The target is a DUF4253 domain-containing protein from the Bacillus cereus group.

Target sequence: MTQGNDQFDILTIQQTNGVNYEVSNIDVIFKLRKWNDRYPFIIIGADHDWVDAIFSALPTDEEMQSFAQEMYEFCPDIVEQGTESIEELVEEIKKTKKLFLWWD

Starting nanobody, numbered sequentially along the chain: QVKLQESGGGLVQPGGSLRLSCASSVPFAHIQDFGWYRQAPGKQRELVAGIFRNGHTIYADSVKGRFTISRDDAKNTVFLQMNSLTTEDTAVYYCNADSKRNYLYFDYWGQGTQVTVSS

The predicted pose of the binder on its target:
């Protein structure tokens, strides 16, 4: 992992993407910058098919279900092959305070 | 209901320029971020350029140095200046915006404007 002047630089360097889901590198960067504007987080790692971040401010209880749905639509594997439900994704986010995406 | 209206498409020769506009029926204070996407026949729609609320811009590698996204908040309009066009730029171009209403975010899409680059 390399550190740049912008926390999103790692996504460019690693070319993080979800190619099997037609999610390009620029799609990942655009989406994460939008989400960071809403719910600040710090990216702690990324590779070609995953990104891991720690929320500085979680979505509120009122926003959390909708946000988890956005995460699922953008990155189906975190539910389909991970938590197996949106409700469990919400609970994992609350417990860990992490934003994690992975396209298998 | 929010409408995004693209304009400025058309037929242009290779090497030419076009400027696309996307006007919003809702003041930009309610719209957070914009993206320009394009879709060529038989291809997936792809992000071409984005402009974030904090002013940062992002471009697909295929258009860097040739395309410039900008916004004019006073006119509720976002622009895509396209220079040095090639036939590979032929596509329908769509404007996309996010709007926050209450505590939820909603995507809005324009109807698209055709850009054809042909000699």
């Amino acid at each position: 992992m390399t550190q740049g002047n912008d926390q999103f630089d790692i996504l460019t360097i690693q070319q993080t993407n979800g190619v099997n889901y037609e999610v390009s590198n620029i799609d990942v960067i655009f989406k994460l910058r939008k989400w960071n504007d809403r719910y600040p987080f710090i990216i702690i790692g990324a590779d070609h098919d995953w990104v891991d971040a720690i929320f500085s401010a979680l979505p509120t209880d009122e926003e959390m279900q909708s946000f988890a749905q956005e995460m699922y639509e953008f990155c189906p594997d975190i539910v389909e092959q991970g938590t197996e439900s949106i409700e469990e994704l919400v609970e994992e986010i609350k417990k860990t305070k992490k934003l994690f995406l992975w396209w298998d | 209901q929010v409408k995004l209206q693209e304009s400025g498409g058309g037929l242009v020769q290779p090497g030419g320029s076009l400027r696309l506009s996307c006007a919003s029926s809702v003041p930009f204070a309610h719209i957070q971020d914009f993206g320009w996407y394009r879709q060529a026949p038989g291809k997936q729609r792809e992000l071409v350029a984005g402009i974030f609320r904090n002013g940062h811009t992002i471009y697909a590698d295929s258009v860097k140095g040739r395309f410039t996204i900008s916004r004019d908040d006073a006119k509720n309009t976002v622009f895509l200046q396209m220079n040095s066009l090639t036939t590979e730029d032929t596509a329908v171009y769509y404007c996309n915006a996010d709007s926050k209403r209450n505590y939820l975010y909603f995507d809005y899409w324009g109807q698209g404007t055709q850009v054809t680059v042909s000699s």

Every structure and outcome here is a prediction, and none rests on a binding measurement.

## Round 1

With R53Y, N96Y and D98Y, the binder comes out far behind the starting design in the prediction. Binder D98, in CDR3, loses the charge that pairs it with target R38, whereas binder N96 only grazes target K34 and binder R53 has no steady partner. The lost salt bridge or the added bulk could be responsible, but the variant cannot be reliably placed on the target.

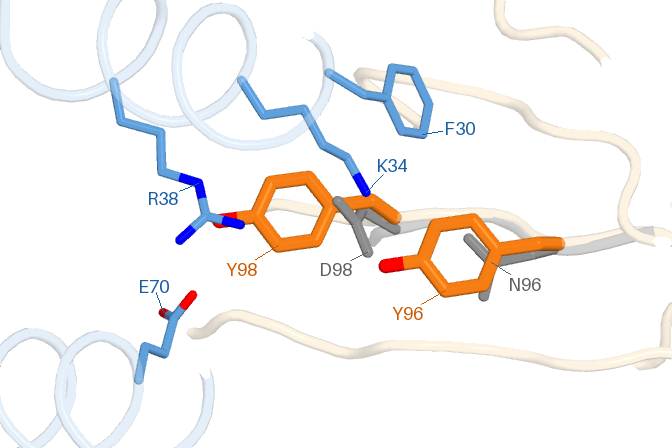
D98Y and N96Y are laid onto the earlier pose near target F30, K34, R38 and E70, with old side chains gray, new ones orange and target residues blue. The close-ups each come from a single predicted structure, whose polar contacts are dashed; the discussion ignores those that don't recur across predictions.

## Round 2

D33Y, G50L and F52R are expected to make a far weaker binder than the start. Binder F52, in CDR2, lies against target F30, R33 and K34, with binder D33 also on that lysine and binder G50 just reaching the phenylalanine. Arginine would bring positive charge to an already positive patch, and the other changes may crowd it, though no dependable pose emerges to show this.

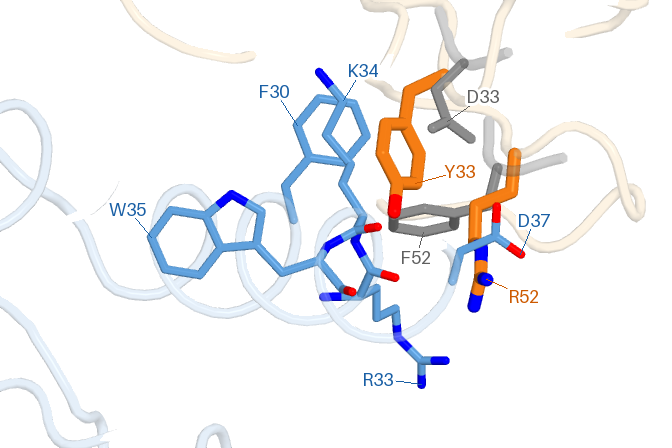
F52R and D33Y are overlaid on the earlier pose beside target F30, R33, K34 and D37.

## Round 3

Y105L alone falls far behind the start in the prediction. Binder Y105, in CDR3, rests against target R38, and with leucine the binder's placement becomes uncertain. An aromatic ring offers arginine a flat face that leucine lacks, which may explain the loss.

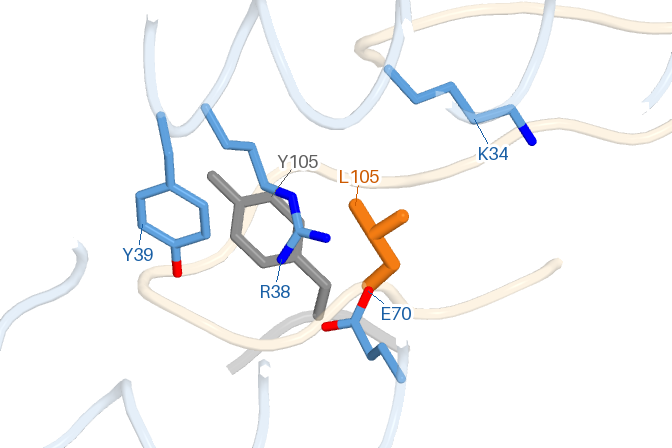
Y105L is shown with target K34, R38, Y39 and E70.

## Round 4

D33N is expected to be a weaker binder than the start. Binder D33, in CDR1, sits against target K34, while the asparagine variant has no well-defined pose. The change keeps the size but removes the charge, so attraction to the lysine may matter in this version of the interface.

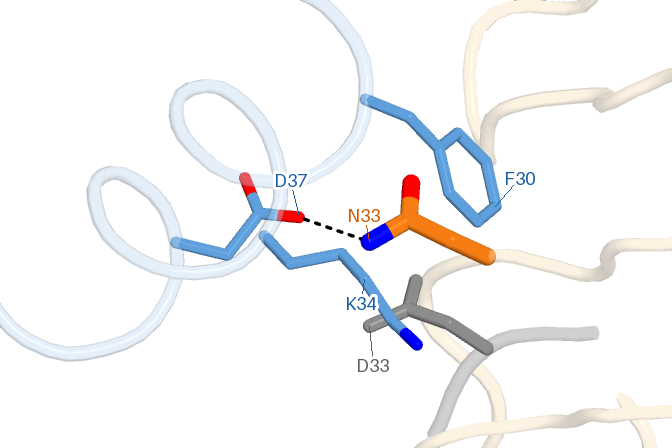
D33N appears beside target F30, K34 and D37.

## Round 5

The prediction puts D33N, Y103G and Y105R far behind the start. These changes alter the contact with target K34, strip away the ring lying on target E62 and E63, and put a positive side chain where the binder meets target R38. Any of them could contribute to the failure to settle into a pose.

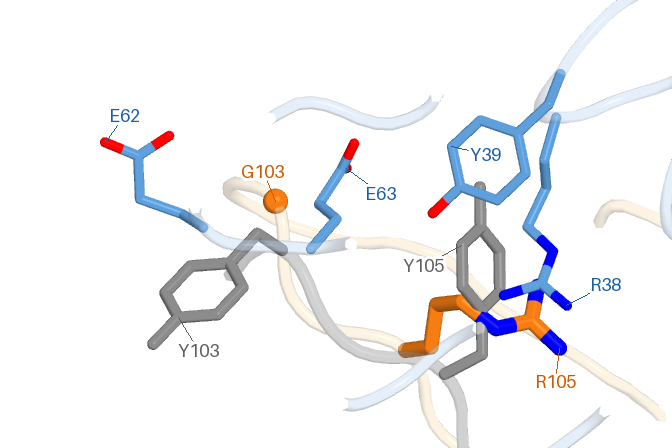
Y105R and Y103G are shown with target R38, Y39, E62 and E63.

## Round 6

Y105N gives a binder expected to be far weaker than the start, and its position on the target is unresolved. A short polar side chain, like leucine before it, apparently cannot stand in for the ring against target R38.

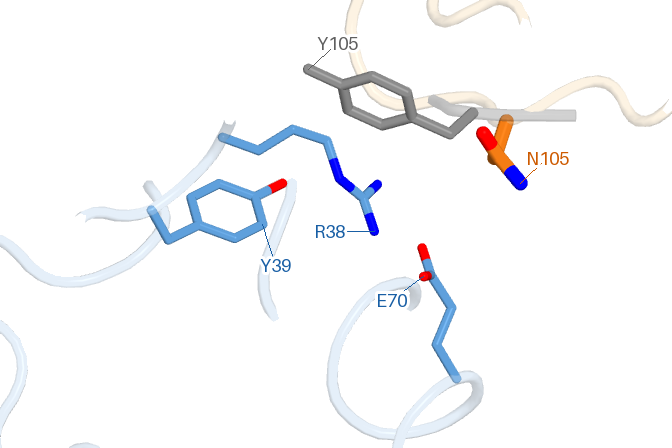
Y105N is drawn near target R38, Y39 and E70.

## Round 7

Together, G35I, Y59V and Y105Q come out far behind in the prediction, leaving the start as the best design so far. Binder G35 and Y59 only skim target F30 and I26, respectively, and the variant has no trustworthy pose. Losing the ring on target R38 fits rounds 3 and 6, although the other two changes may add to the cost.

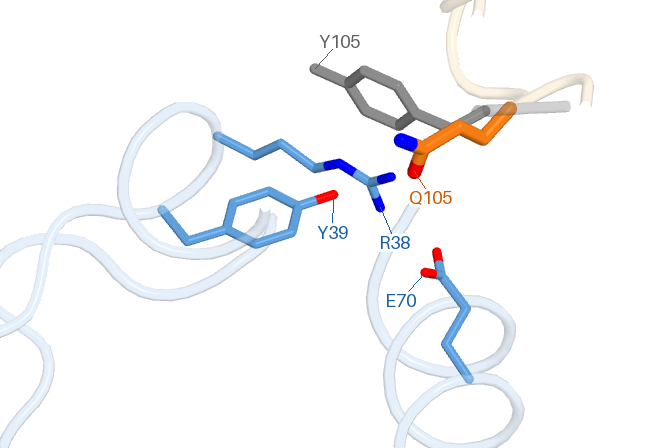
Y105Q is laid onto the earlier pose near target R38, Y39 and E70.

## Round 8

D33A, F52V and K100Q come out ahead in the prediction, and all three are carried forward. Binder A33 keeps the contact with target K34 and adds F30. Binder V52 stays on target F30 but trades R33 and K34 for D37, while the faint contact at binder position 100 moves from target E63 to R38.

Other contacts shift too. Binder Q44 gains a hydrogen bond to target E22, binder R53 forms a salt bridge with target D37, and binder D98 switches its salt bridge from target R38 to K34. Smaller side chains may let the surfaces seat differently, but no single change can be credited.

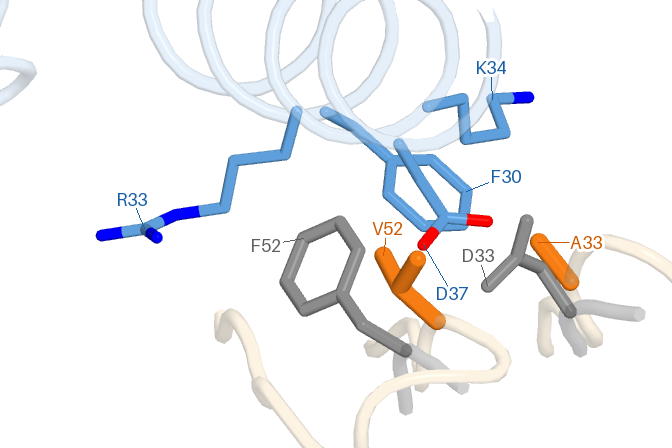
F52V and D33A are shown with target F30, R33, K34 and D37.

## Round 9

Adding F34G, I58V and D98S is expected to give a far weaker binder than the round 8 design. Serine cannot keep the salt bridge to target K34, and valine shortens a side chain touching target I26, I29 and F30. Binder F34 hardly meets the target, so glycine there may instead loosen the nanobody's fold. The new pose is uncertain and the causes cannot be separated.

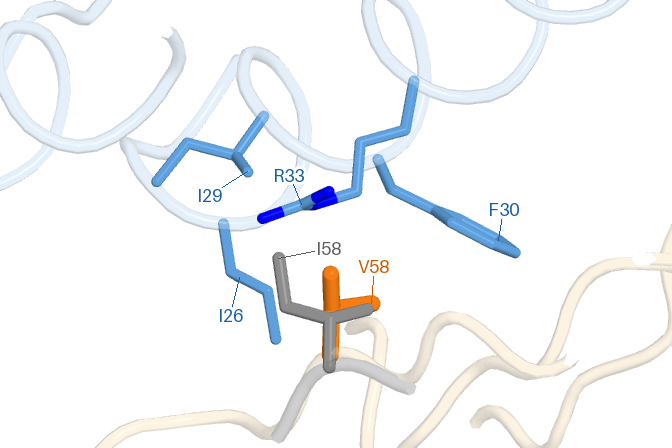
I58V is overlaid on the earlier pose beside target I26, I29, F30 and R33.

## Round 10

G50M, N54K and Y103H land far behind the best design so far in the prediction, with no reliable placement. Binder G50 and N54 lightly touch target F30 and D37, respectively, and binder Y103 lies on target E62 and E63. Methionine may not fit where glycine sits, as suspected for leucine in round 2, but neither is tested alone.

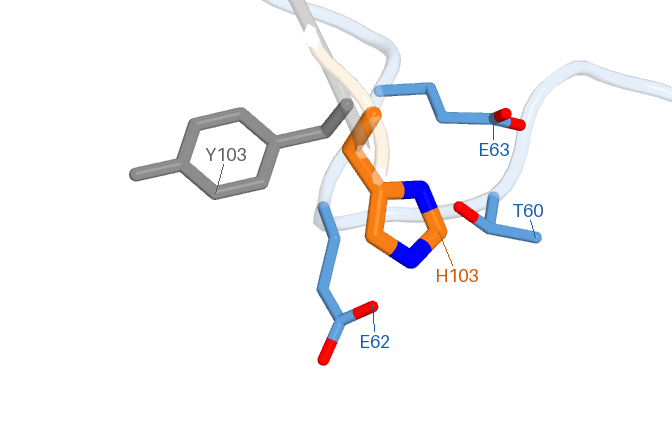
Y103H is laid onto the earlier pose near target T60, E62 and E63.

## Round 11

Q100V is expected to be a stronger binder and joins the best design so far. Where the CDR3 glutamine only brushes target R38, valine sits firmly against it, and binder Y105 gives up its contact with that arginine. A compact nonpolar group plausibly suits the hydrocarbon stretch of the arginine side chain.

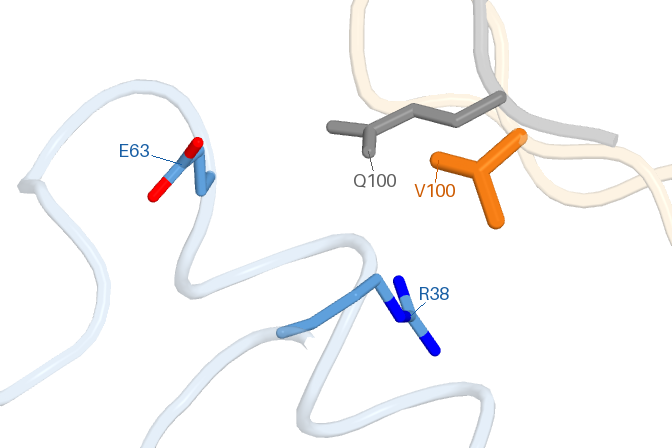
Q100V is shown with target R38 and E63.

## Round 12

In the prediction, N54Y with H56N comes out far behind the round 11 design. Binder H56 both leans on and hydrogen-bonds to target R33, which the shorter asparagine scarcely reaches. The new tyrosine makes only glancing contact with target D37, and binder R53 loses its salt bridge to that aspartate. The loss of these polar links from CDR2 probably explains the drop.

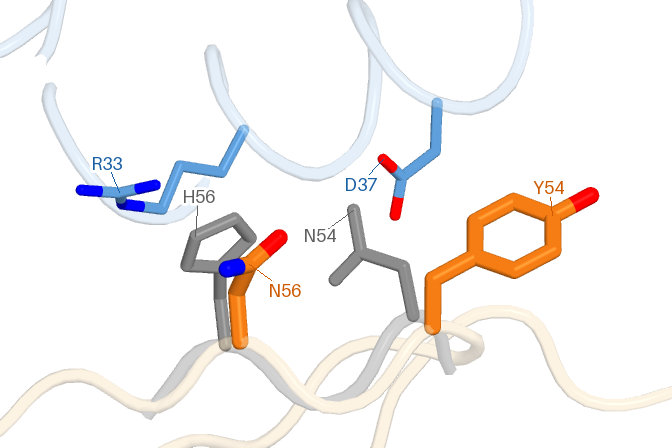
H56N and N54Y appear beside target R33 and D37.

## Round 13

Y105A comes out about level with the best design so far in the prediction and is not kept. Binder Y105 now lies against target E70, and alanine does too. The contrast with rounds 3 and 6 suggests that the ring matters while it covers target R38, a job now done by binder V100.

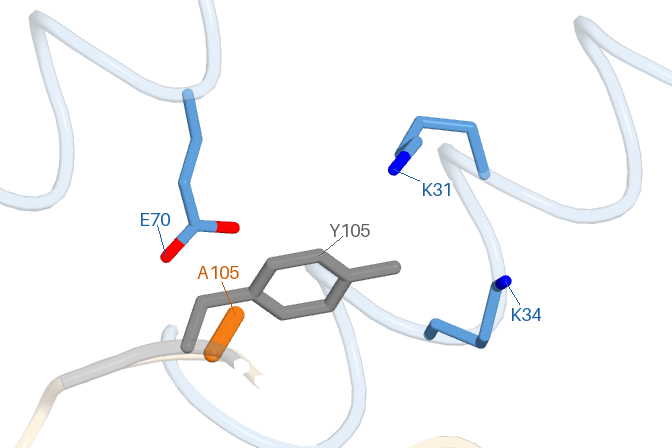
Y105A is drawn with target K31, K34 and E70.

## Round 14

D98R is expected to be a far weaker binder than the best design so far. Binder D98 forms a salt bridge with target K34, and reversing the charge leaves no convincing pose. Repulsion probably replaces attraction, though arginine's length could also interfere.

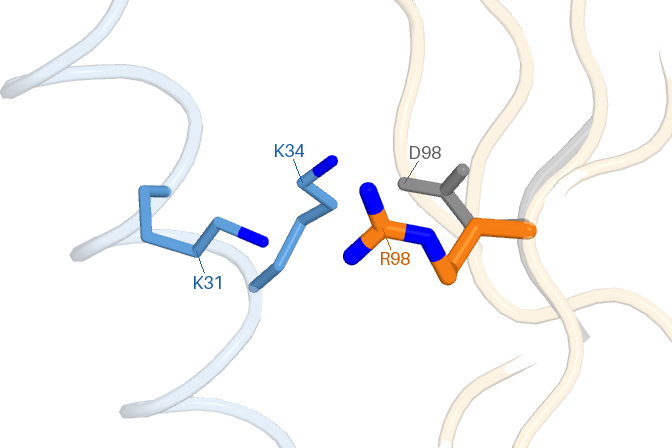
D98R is overlaid on the earlier pose near target K31 and K34.

## Round 15

A33N and V52L move ahead of the round 11 design in the prediction, and both are kept. Binder L52 holds target F30 and reaches R33 and K34 in place of D37. Binder N33 touches target K34 but not F30, and binder Q32 loses its contacts with target K34 and R38, including a hydrogen bond to the lysine's backbone.

Leucine's longer reach may outweigh those losses, though its effect is not isolated. Asparagine at binder position 33, a setback in round 4, here replaces alanine among different neighbors.

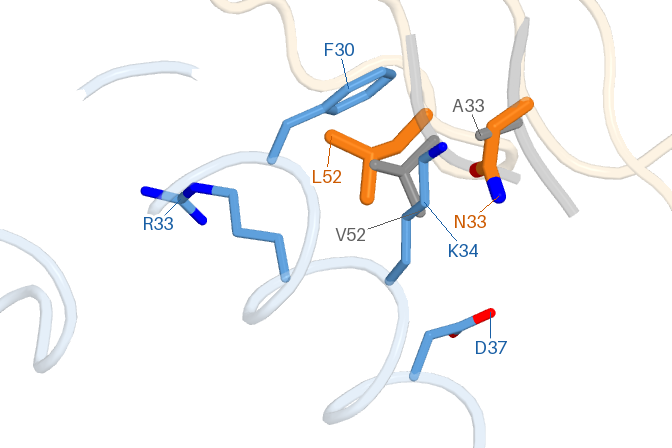
V52L and A33N are shown with target F30, R33, K34 and D37.

## Round 16

The combination of I31L, I58V and S99V is expected to be a stronger binder and becomes the best design so far. Binder V58 keeps target I26 and F30 but lets go of I29, while A60 in the binder's framework comes into contact with target I26. Binder positions 31 and 99 have no steady contact before or after, so contacts do not explain any part they play. The result suggests that I58V was not the main problem in round 9.

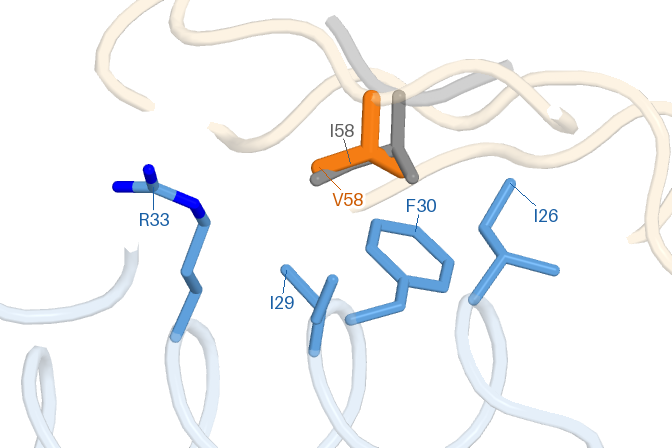
I58V is shown beside target I26, I29, F30 and R33.

## Round 17

Y103G, L104I and D107E leave the prediction about unchanged and are not carried forward. Binder position 103 exchanges its ring contacts with target E62 and E63 for a backbone hydrogen bond to target S66. Binder position 104 still only grazes that serine, and position 107 has no steady partner. The new bond may offset the lost ring.

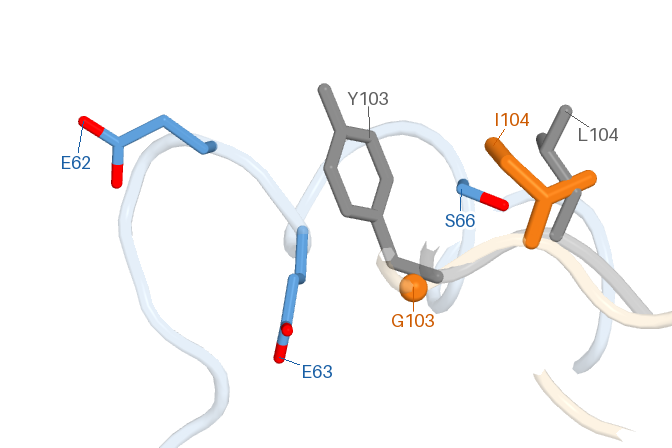
Y103G and L104I are drawn with target E62, E63 and S66.

## The resulting design

The round 16 design is the best overall, far ahead of the start in the prediction and with a confidently modelled interface. Its net changes are I31L, D33N, F52L, I58V, S99V and K100V.

Final sequence: QVKLQESGGGLVQPGGSLRLSCASSVPFAHLQNFGWYRQAPGKQRELVAGILRNGHTVYADSVKGRFTISRDDAKNTVFLQMNSLTTEDTAVYYCNADVVRNYLYFDYWGQGTQVTVSS

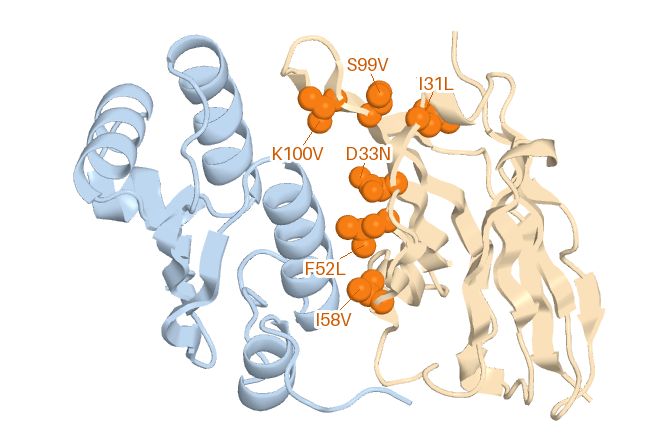
The whole final complex shows the target in pale blue and the binder in pale orange, with side chains that differ from the start as orange spheres.

## What this target wants

The predictions favor modestly sized nonpolar side chains over the helical patch around target I26 and F30, supplied by binder L47, L52, V58 and A60. A compact nonpolar residue also suits binder position 100, against target R38.

Around that patch they favor matched polar partners: an acid at binder 98 for target K34, arginine at binder 53 for target D37, histidine at binder 56 for target R33, and glutamine at binder 44 for target E22. Binder position 33 stays small beside target K34. Binder Y103 and Y105 touch acidic residues but appear replaceable in the later designs.

The predictions argue against reversing the charge at binder 98, disrupting the CDR2 links to target R33 and D37, or removing the ring at binder 105 while it still covers target R38. Bulky residues at binder 35 or 50, arginine at 52 and glycine at 34 are also suspect, though each is seen only alongside other changes.